Interviewer: The target is a DUF2147 domain-containing protein from Spirosoma: MKSLSYRNKLWVVFLPFLLIGAKADQPADQLLGHWLFPSRGSSVNIFRIDNQYFVRVADVDQAGEKNFGLVKDAVIIRNLKYDGQVWSDGQLVHPKSGIKLSVEVSMTDPQAIDVIVYKGIKLLHRKFTMTRK

The starting binder is a nanobody: QWQLVESGGGLVQAGGSLRLSCTASGFTASSYLTGWYRQTAGNEREWVAFILPGGSTIYADSVKGRFTISRDNAKNTVYLQMNSLKPEDTAVYYCATLSGLGSTPDSWGQGTPVTVSS

Here is the predicted structure of the unmutated complex.
């Protein structure tokens, strides 16, 4: 377990990384990369522009196409922002209904993310887990 | 040597239109996330629109519905059609590519100024 003094040293070390131009470790960037749907035949790639995260469809199997309307290279989730604990305020347009849905992503394991899709408040939501490819 | 050259900027009245072009050389623009940033006086650059290798597009909220990004693969050129221009769109517009997963563009053009007068 790291002490409070380690957190202070981390502040100092972070400044040299900014001066070198190399991207420092950002907790939010743990979301970047390739992730598999539960069926493992469809996948997404998560990328960032500035401080916002976007999800594009990478691989699509027949189940992904039929059941979710997945289309390769489509950006299905847009504008996720990290708040220090979760990636929230994402937007998805439901492929069958056209309804705009909110998205929140959480990570309790470096190899798995929980994706919650909901309308308005989270009273009615769907949740699924994606695993890192 | 990777190069991006912007053109098409100028002076236009509010409500008008401009089309910006970004021609890539030394690499294939369609293989990368390619798009546009802009910088207003006294502010940091902000992203405007991007087109993905597969052709999907994303837009900043401030330009959605007014700007359209497109690509001509034969000319290795990315376009930004800017309609219904507002004085707030006055900026230097930069073409950029992102080849990594980070937020910093790997390549920039020189910029093309756009001034929207009322």
């Amino acid at each position: 377990m790291k002490s409070l003094s380690y957190r202070n040293k981390l502040w100092v070390v972070f400044l040299p990384f900014l001066l070198i131009g190399a991207k420092a470790d950002q907790p939010a960037d743990q979301l970047l990369g390739h992730w598999l749907f539960p069926s493992r035949g469809s996948s997404v790639n998560i990328f960032r522009i500035d401080n916002q995260y976007f999800v594009r469809v990478a691989d699509v199997d027949q189940a992904g196409e039929k059941n979710f309307g997945l289309v390769k290279d489509a950006v299905i989730i847009r504008n996720l922002k990290y708040d220090g604990q979760v990636w929230s305020d994402g937007q998805l347009v439901h492929p069958k209904s056209g309804i705009k849905l909110s998205v929140e992503v959480s990570m309790t394991d470096p190899q798995a993310i929980d994706v919650i899709v909901y309308k308005g408040i989270k009273l009615l939501h769907r949740k699924f887990t994606m695993t890192r490819k | 040597q990777w190069q991006l050259v912007e053109s098409g900027g100028g002076l236009v009245q509010a409500g008008g239109s401009l089309r910006l072009s970004c021609t890539a050389s030394g690499f294939t623009a369609s293989s990368y996330l390619t798009g546009w940033y802009r910088q207003t006086a006294g502010n940091e650059r902000e992203w405007v629109a991007f087109i993905l290798p597969g052709g999907s597009t994303i837009y900043a909220d401030s330009v959605k519905g007014r700007f359209t990004i497109s690509r001509d693969n034969a000319k290795n050129t990315v376009y930004l059609q800017m309609n219904s221009l507002k004085p707030e769109d006055t900026a230097v517009y930069y073409c950029a590519t992102l080849s990594g997963l980070g937020s910093t563009p790997d390549s920039w053009g020189q910029g093309t100024p756009v001034t929207v007068s009322s």

Numbering each chain sequentially, how does the binder sit?

Designer: All structures and binding changes here are computed, and none is confirmed by measurement. The binder's L33 in CDR1, framework W47, and F50, L52 and I58 in CDR2 cover a hydrophobic patch formed by target F47, I49, F54 and V75. Binder S56 and T57 hydrogen-bond to target D73 and R78, respectively. In CDR3, L101 rests against target L32, and S103 hydrogen-bonds to target R48.

Interviewer: That is our template, the best design so far. Is weaker binding predicted for the binder edits I to F at position 58 and G to W at position 102?

Designer: Yes, far weaker binding is predicted. I58 sits against the hydrophobic patch, while G102 grazes target K23 and R48. Added bulk may crowd the interface, but the variant cannot be placed reliably.

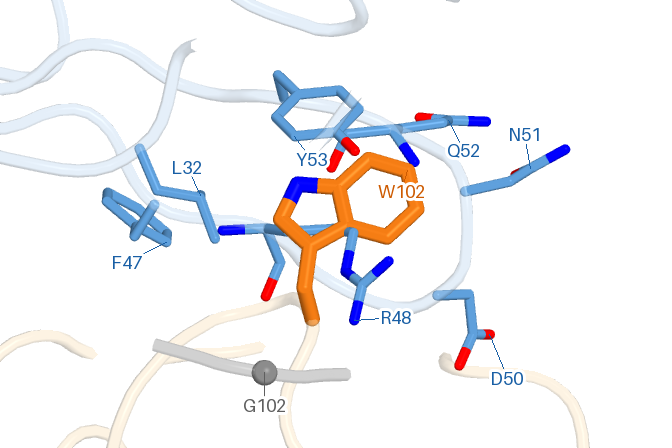
G to W at position 102 on the template's pose, with the old residue gray, the new orange, and target residues including L32 and R48 blue. The close-ups each come from a single predicted structure, whose polar contacts are dashed; the text follows the consensus of the predictions, so the two can differ.

Interviewer: What is your estimate for L to F at position 33 and S to Y at position 56: strengthened, weakened or preserved binding?

Designer: Greatly weakened, by this estimate. L33 contacts target F47 and I49, and S56 bonds to target D73's backbone. Aromatic rings may fit poorly, though their placement is uncertain.

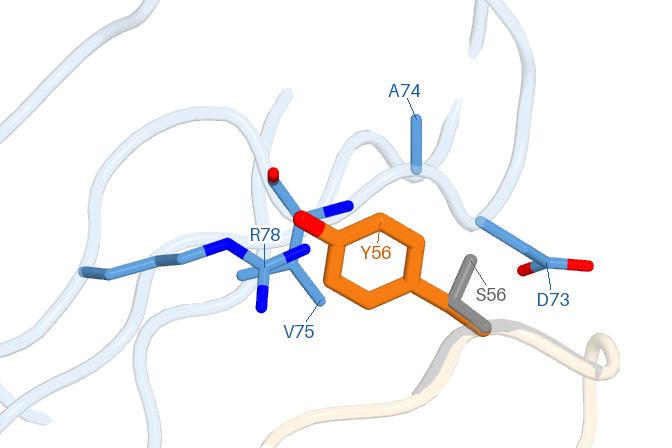
S to Y at position 56, overlaid near target D73 and V75.

Interviewer: Do G to P at position 100 and L to N at position 101 make the modelled binder stickier?

Designer: Yes, it is predicted to be stickier and becomes the template. Position 100, previously without steady contact, brushes target N45, F47 and R56. Position 101 trades packing against target L32 for a hydrogen bond to target N45. The binder shifts, and its L33 leaves target I49. Proline may stiffen CDR3, but neither edit is isolated.

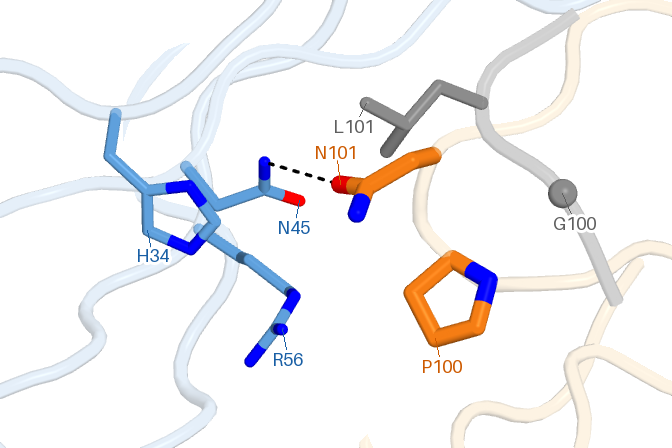
G to P at position 100 and L to N at position 101, near target N45 and R56.

Interviewer: Could G to D at position 54 and P to R at position 100 give a tighter predicted hold?

Designer: No, a far looser hold is predicted, with no dependable pose. G54's backbone bonds to target D73, and P100 lies near target R56, so both replacements might meet like charges.

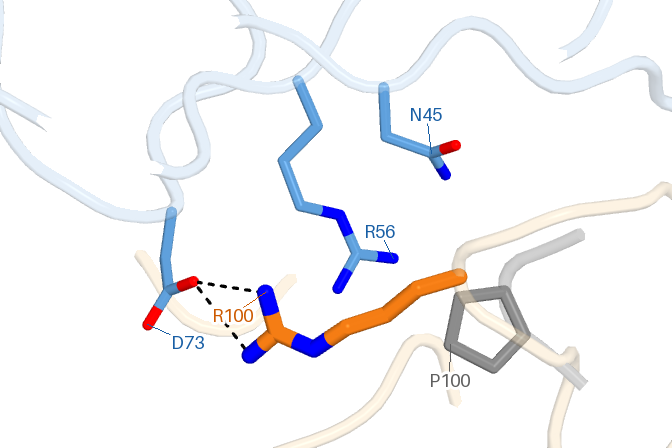
P to R at position 100, near target N45, R56 and D73.

Interviewer: Is the target expected to be bound less tightly after Y to F at position 32, P to D at position 105 and S to Q at position 107?

Designer: Yes, much less tightly, as modelled. None of the original residues steadily touches the target and the new arrangement is unclear, so contacts do not explain this.

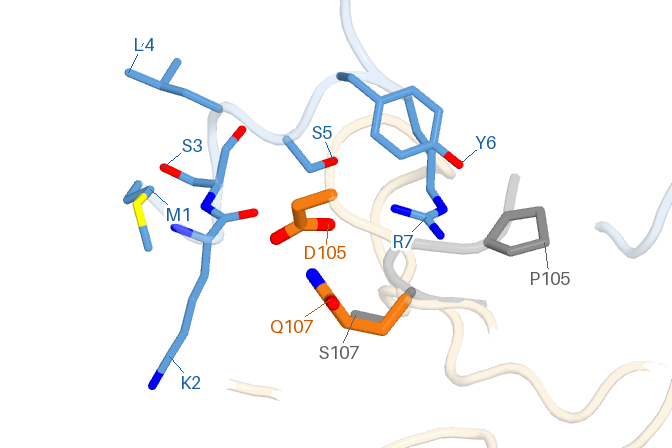
P to D at position 105 and S to Q at position 107, overlaid near target M1 through R7.

Interviewer: Would weaker binding be expected with F to W at position 50, G to L at position 55 and D to S at position 106?

Designer: Yes, a large loss is predicted. F50 leans on target I49, G55 skims target D73, and D106 has no lasting partner. CDR2 may become crowded, but the variant's placement is doubtful.

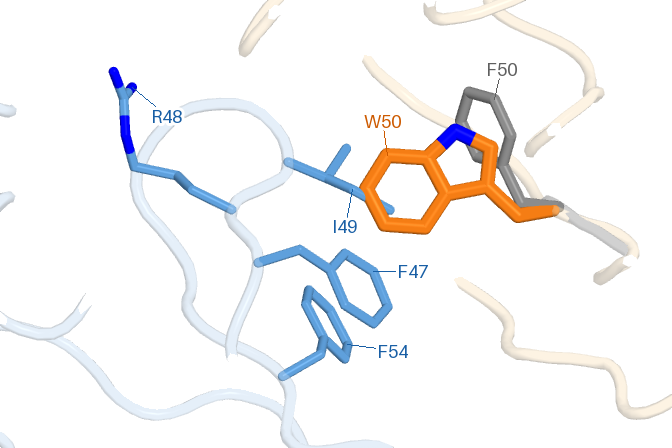
F to W at position 50, overlaid near target F47, I49 and F54.

Interviewer: How would you estimate binding after L to V at position 33, S to D at position 56 and L to Q at position 98?

Designer: Much weaker, by this estimate, with the geometry unresolved. L33 and L98 cover target F47 and I49, respectively. The edits may erode that packing and bring negative charge beside target D73.

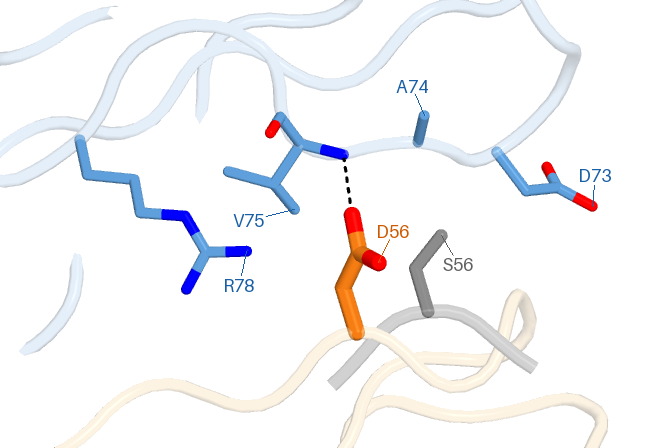
S to D at position 56, near target D73 and R78.

Interviewer: Do G to D at position 55, I to V at position 58 and S to G at position 103 make the modelled binder stickier?

Designer: Yes, far stickier in the prediction, and all three enter the template. Position 103 exchanges serine's contacts with target R48 for backbone-to-backbone hydrogen bonds with target R48 and D50, perhaps because glycine allows a closer approach. V58 keeps target F54 and V75 but releases F47, and position 55 stops grazing target D73. The pose shifts, bringing binder Y37 against target D50. No single edit can take the credit.

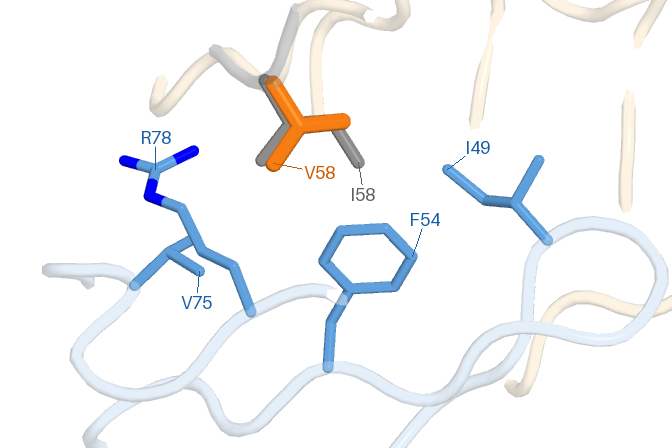
I to V at position 58, near target F54 and V75.

Interviewer: Could L to K at position 52 and N to Q at position 101 tighten the predicted hold?

Designer: No, the computed hold is far looser, and the pose uncertain. In this template, L52 lies against target F47 and R56, and N101 pairs backbones with target R48. Lysine may be unwelcome beside target R56.

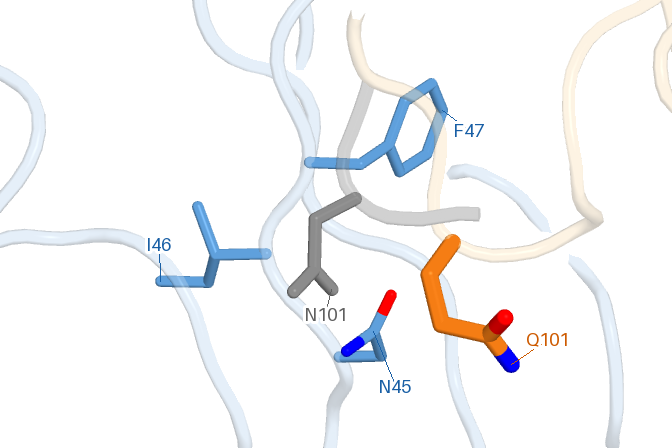
N to Q at position 101, near target N45, I46 and F47.

Interviewer: Will computed binding be less tight after L to I at position 33, S to G at position 56 and N to P at position 101?

Designer: Yes, it is predicted to be far less tight. I33 retains target F47, and P101 keeps the bond to target R48 while touching target L32. However, G56 loses the bond to target D73, and a shift puts binder K64 near positively charged target R78. Either could contribute.

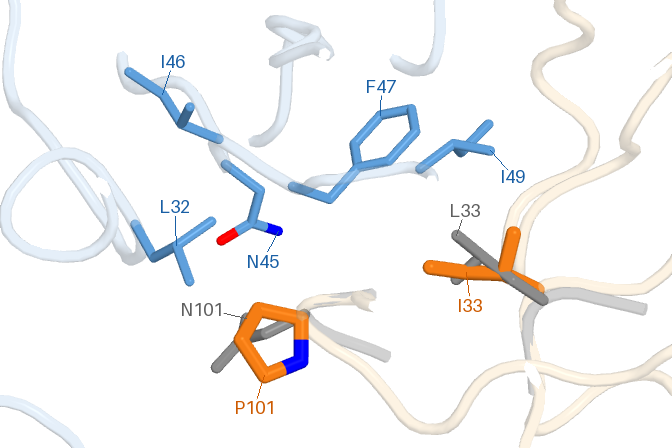
N to P at position 101 and L to I at position 33, near target L32 and F47.

Interviewer: Is weaker binding predicted for S to N at position 56, T to F at position 97 and T to H at position 104?

Designer: Yes, much weaker binding is predicted. N56 keeps the bond to target D73, position 97 stays unengaged, and H104 turns a light touch on target D50 into packing and a hydrogen bond. The binder moves, but these contacts leave the loss unexplained.

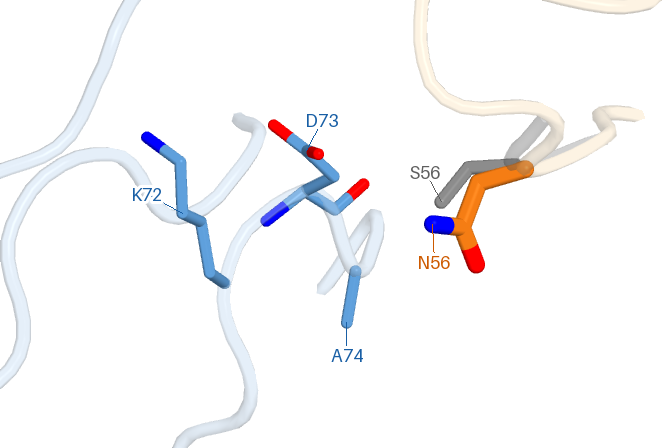
S to N at position 56, near target K72, D73 and A74.

Interviewer: Your estimate for A to V at position 29, L to P at position 33 and D to G at position 55?

Designer: Binding weakens, by this estimate. Positions 29 and 55 lack steady contacts before and after. The pose shifts and position 33 loses target F47, a plausible cause.

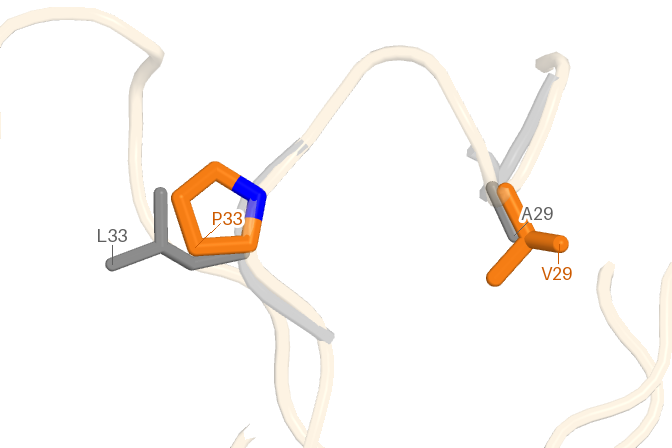
L to P at position 33 and A to V at position 29, with no target residue close enough to draw.

Interviewer: Is the binder expected to be stickier with L to R at position 33, G to R at position 54 and N to R at position 101?

Designer: No, far less sticky, as modelled. R33 keeps target F47 and bonds to target R48's backbone. Position 54 goes from grazing target D73 to forming a salt bridge with it, and binder P53 bonds to target R56. But R54 approaches positive target R56 and K72, and in the shifted pose positions 101 and 103 lose their backbone bonds to target R48. Those costs may outweigh the gains.

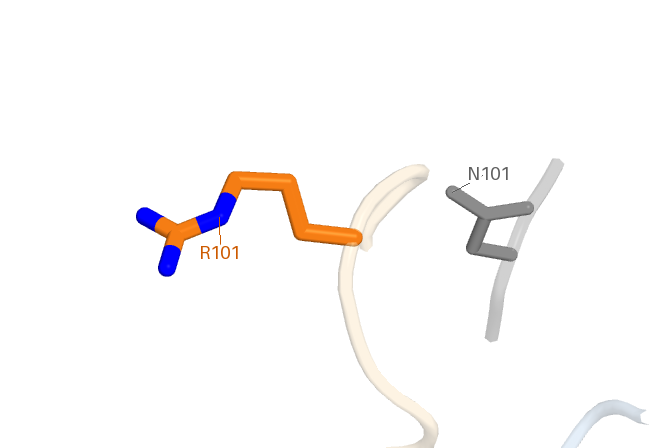
N to R at position 101, with no target residue close enough to draw.

Interviewer: Could V to Q at position 58, N to Y at position 101 and S to V at position 107 tighten the computed hold?

Designer: No, a much looser hold is expected, without a trustworthy pose. Polar glutamine may suit target F54 and V75 less than valine does, and tyrosine might disturb the pairing with target R48. S107 has no steady contact to lose.

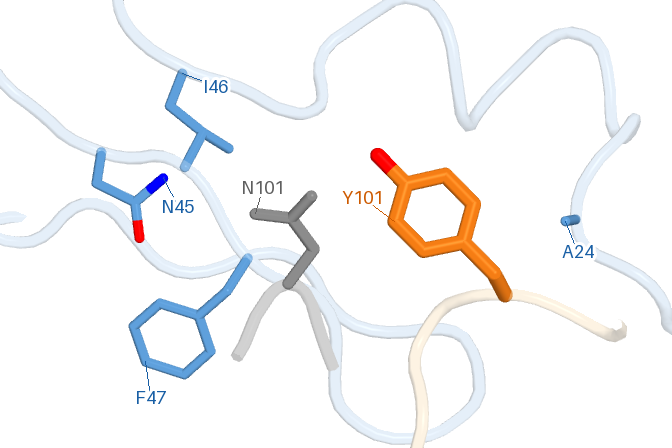
N to Y at position 101, overlaid near target N45 and F47.

Interviewer: Will modelled binding be less tight after L to Y at position 33, S to R at position 56 and T to N at position 57?

Designer: Yes, far less tight in the prediction. The original residues engage target F47, D73 and R78, respectively. Larger side chains might disrupt these contacts, though where they settle is unclear.

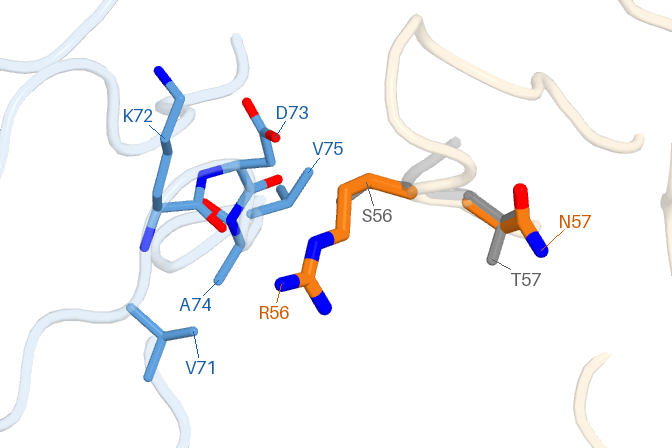
S to R at position 56 and T to N at position 57, overlaid near target K72 and D73.

Interviewer: Would weaker binding be expected with G to R at position 103 and S to L at position 107?

Designer: Yes, far weaker binding is predicted. As the binder shifts, R103 bonds to target A22's backbone, forms a salt bridge with target D29 and lies against target L32 and R48. Losing glycine's backbone bonds and placing like charge beside target R48 probably cost more. Position 107 remains unengaged.

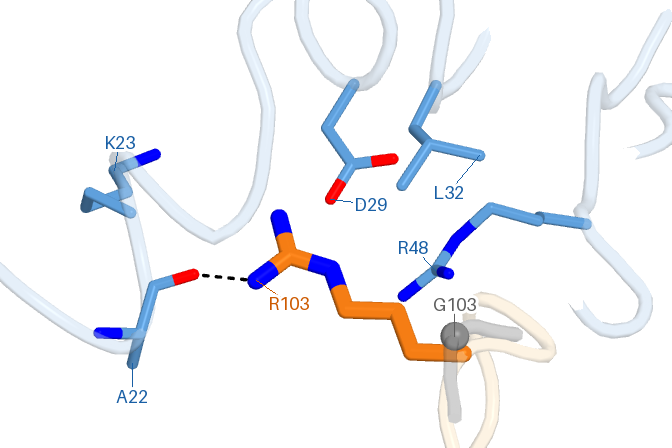
G to R at position 103, near target A22, D29, L32 and R48.

Interviewer: Which design ranks best overall?

Designer: The template from step eight, carrying D55, V58, P100, N101 and G103, is predicted to bind far better than the start, with a confidently modelled interface: QWQLVESGGGLVQAGGSLRLSCTASGFTASSYLTGWYRQTAGNEREWVAFILPGDSTVYADSVKGRFTISRDNAKNTVYLQMNSLKPEDTAVYYCATLSPNGGTPDSWGQGTPVTVSS

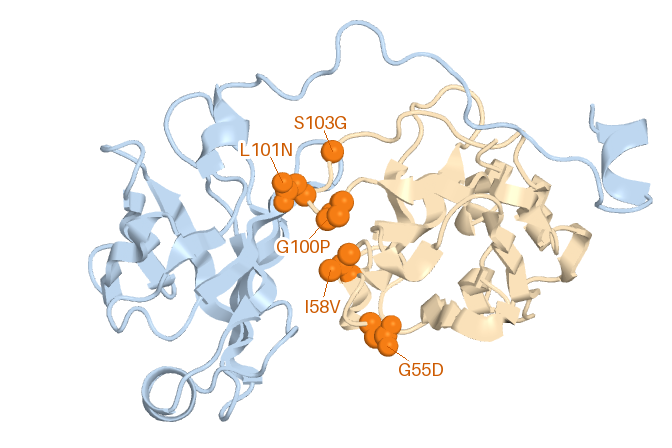
The final complex, with the target pale blue, the binder pale orange and side chains differing from the start as orange spheres.

Interviewer: What does this target want from a binder?

Designer: The predictions favor hydrophobic side chains over target F47, I49, F54 and V75, supplied by binder L33, W47, F50, L52, V58 and L98. Around that patch, they favor hydrogen bonds from binder Y37, S56 and T57 to target D50, D73 and R78, respectively. In CDR3, they favor P100, N101 and G103, with the loop's backbone pairing with target R48 and D50.

Because the edits come in groups, the cautions are inferences: avoid extra bulk or polarity over the patch, like charges near target R48, R56 or D73, and new side-chain contacts that sacrifice the backbone pairing.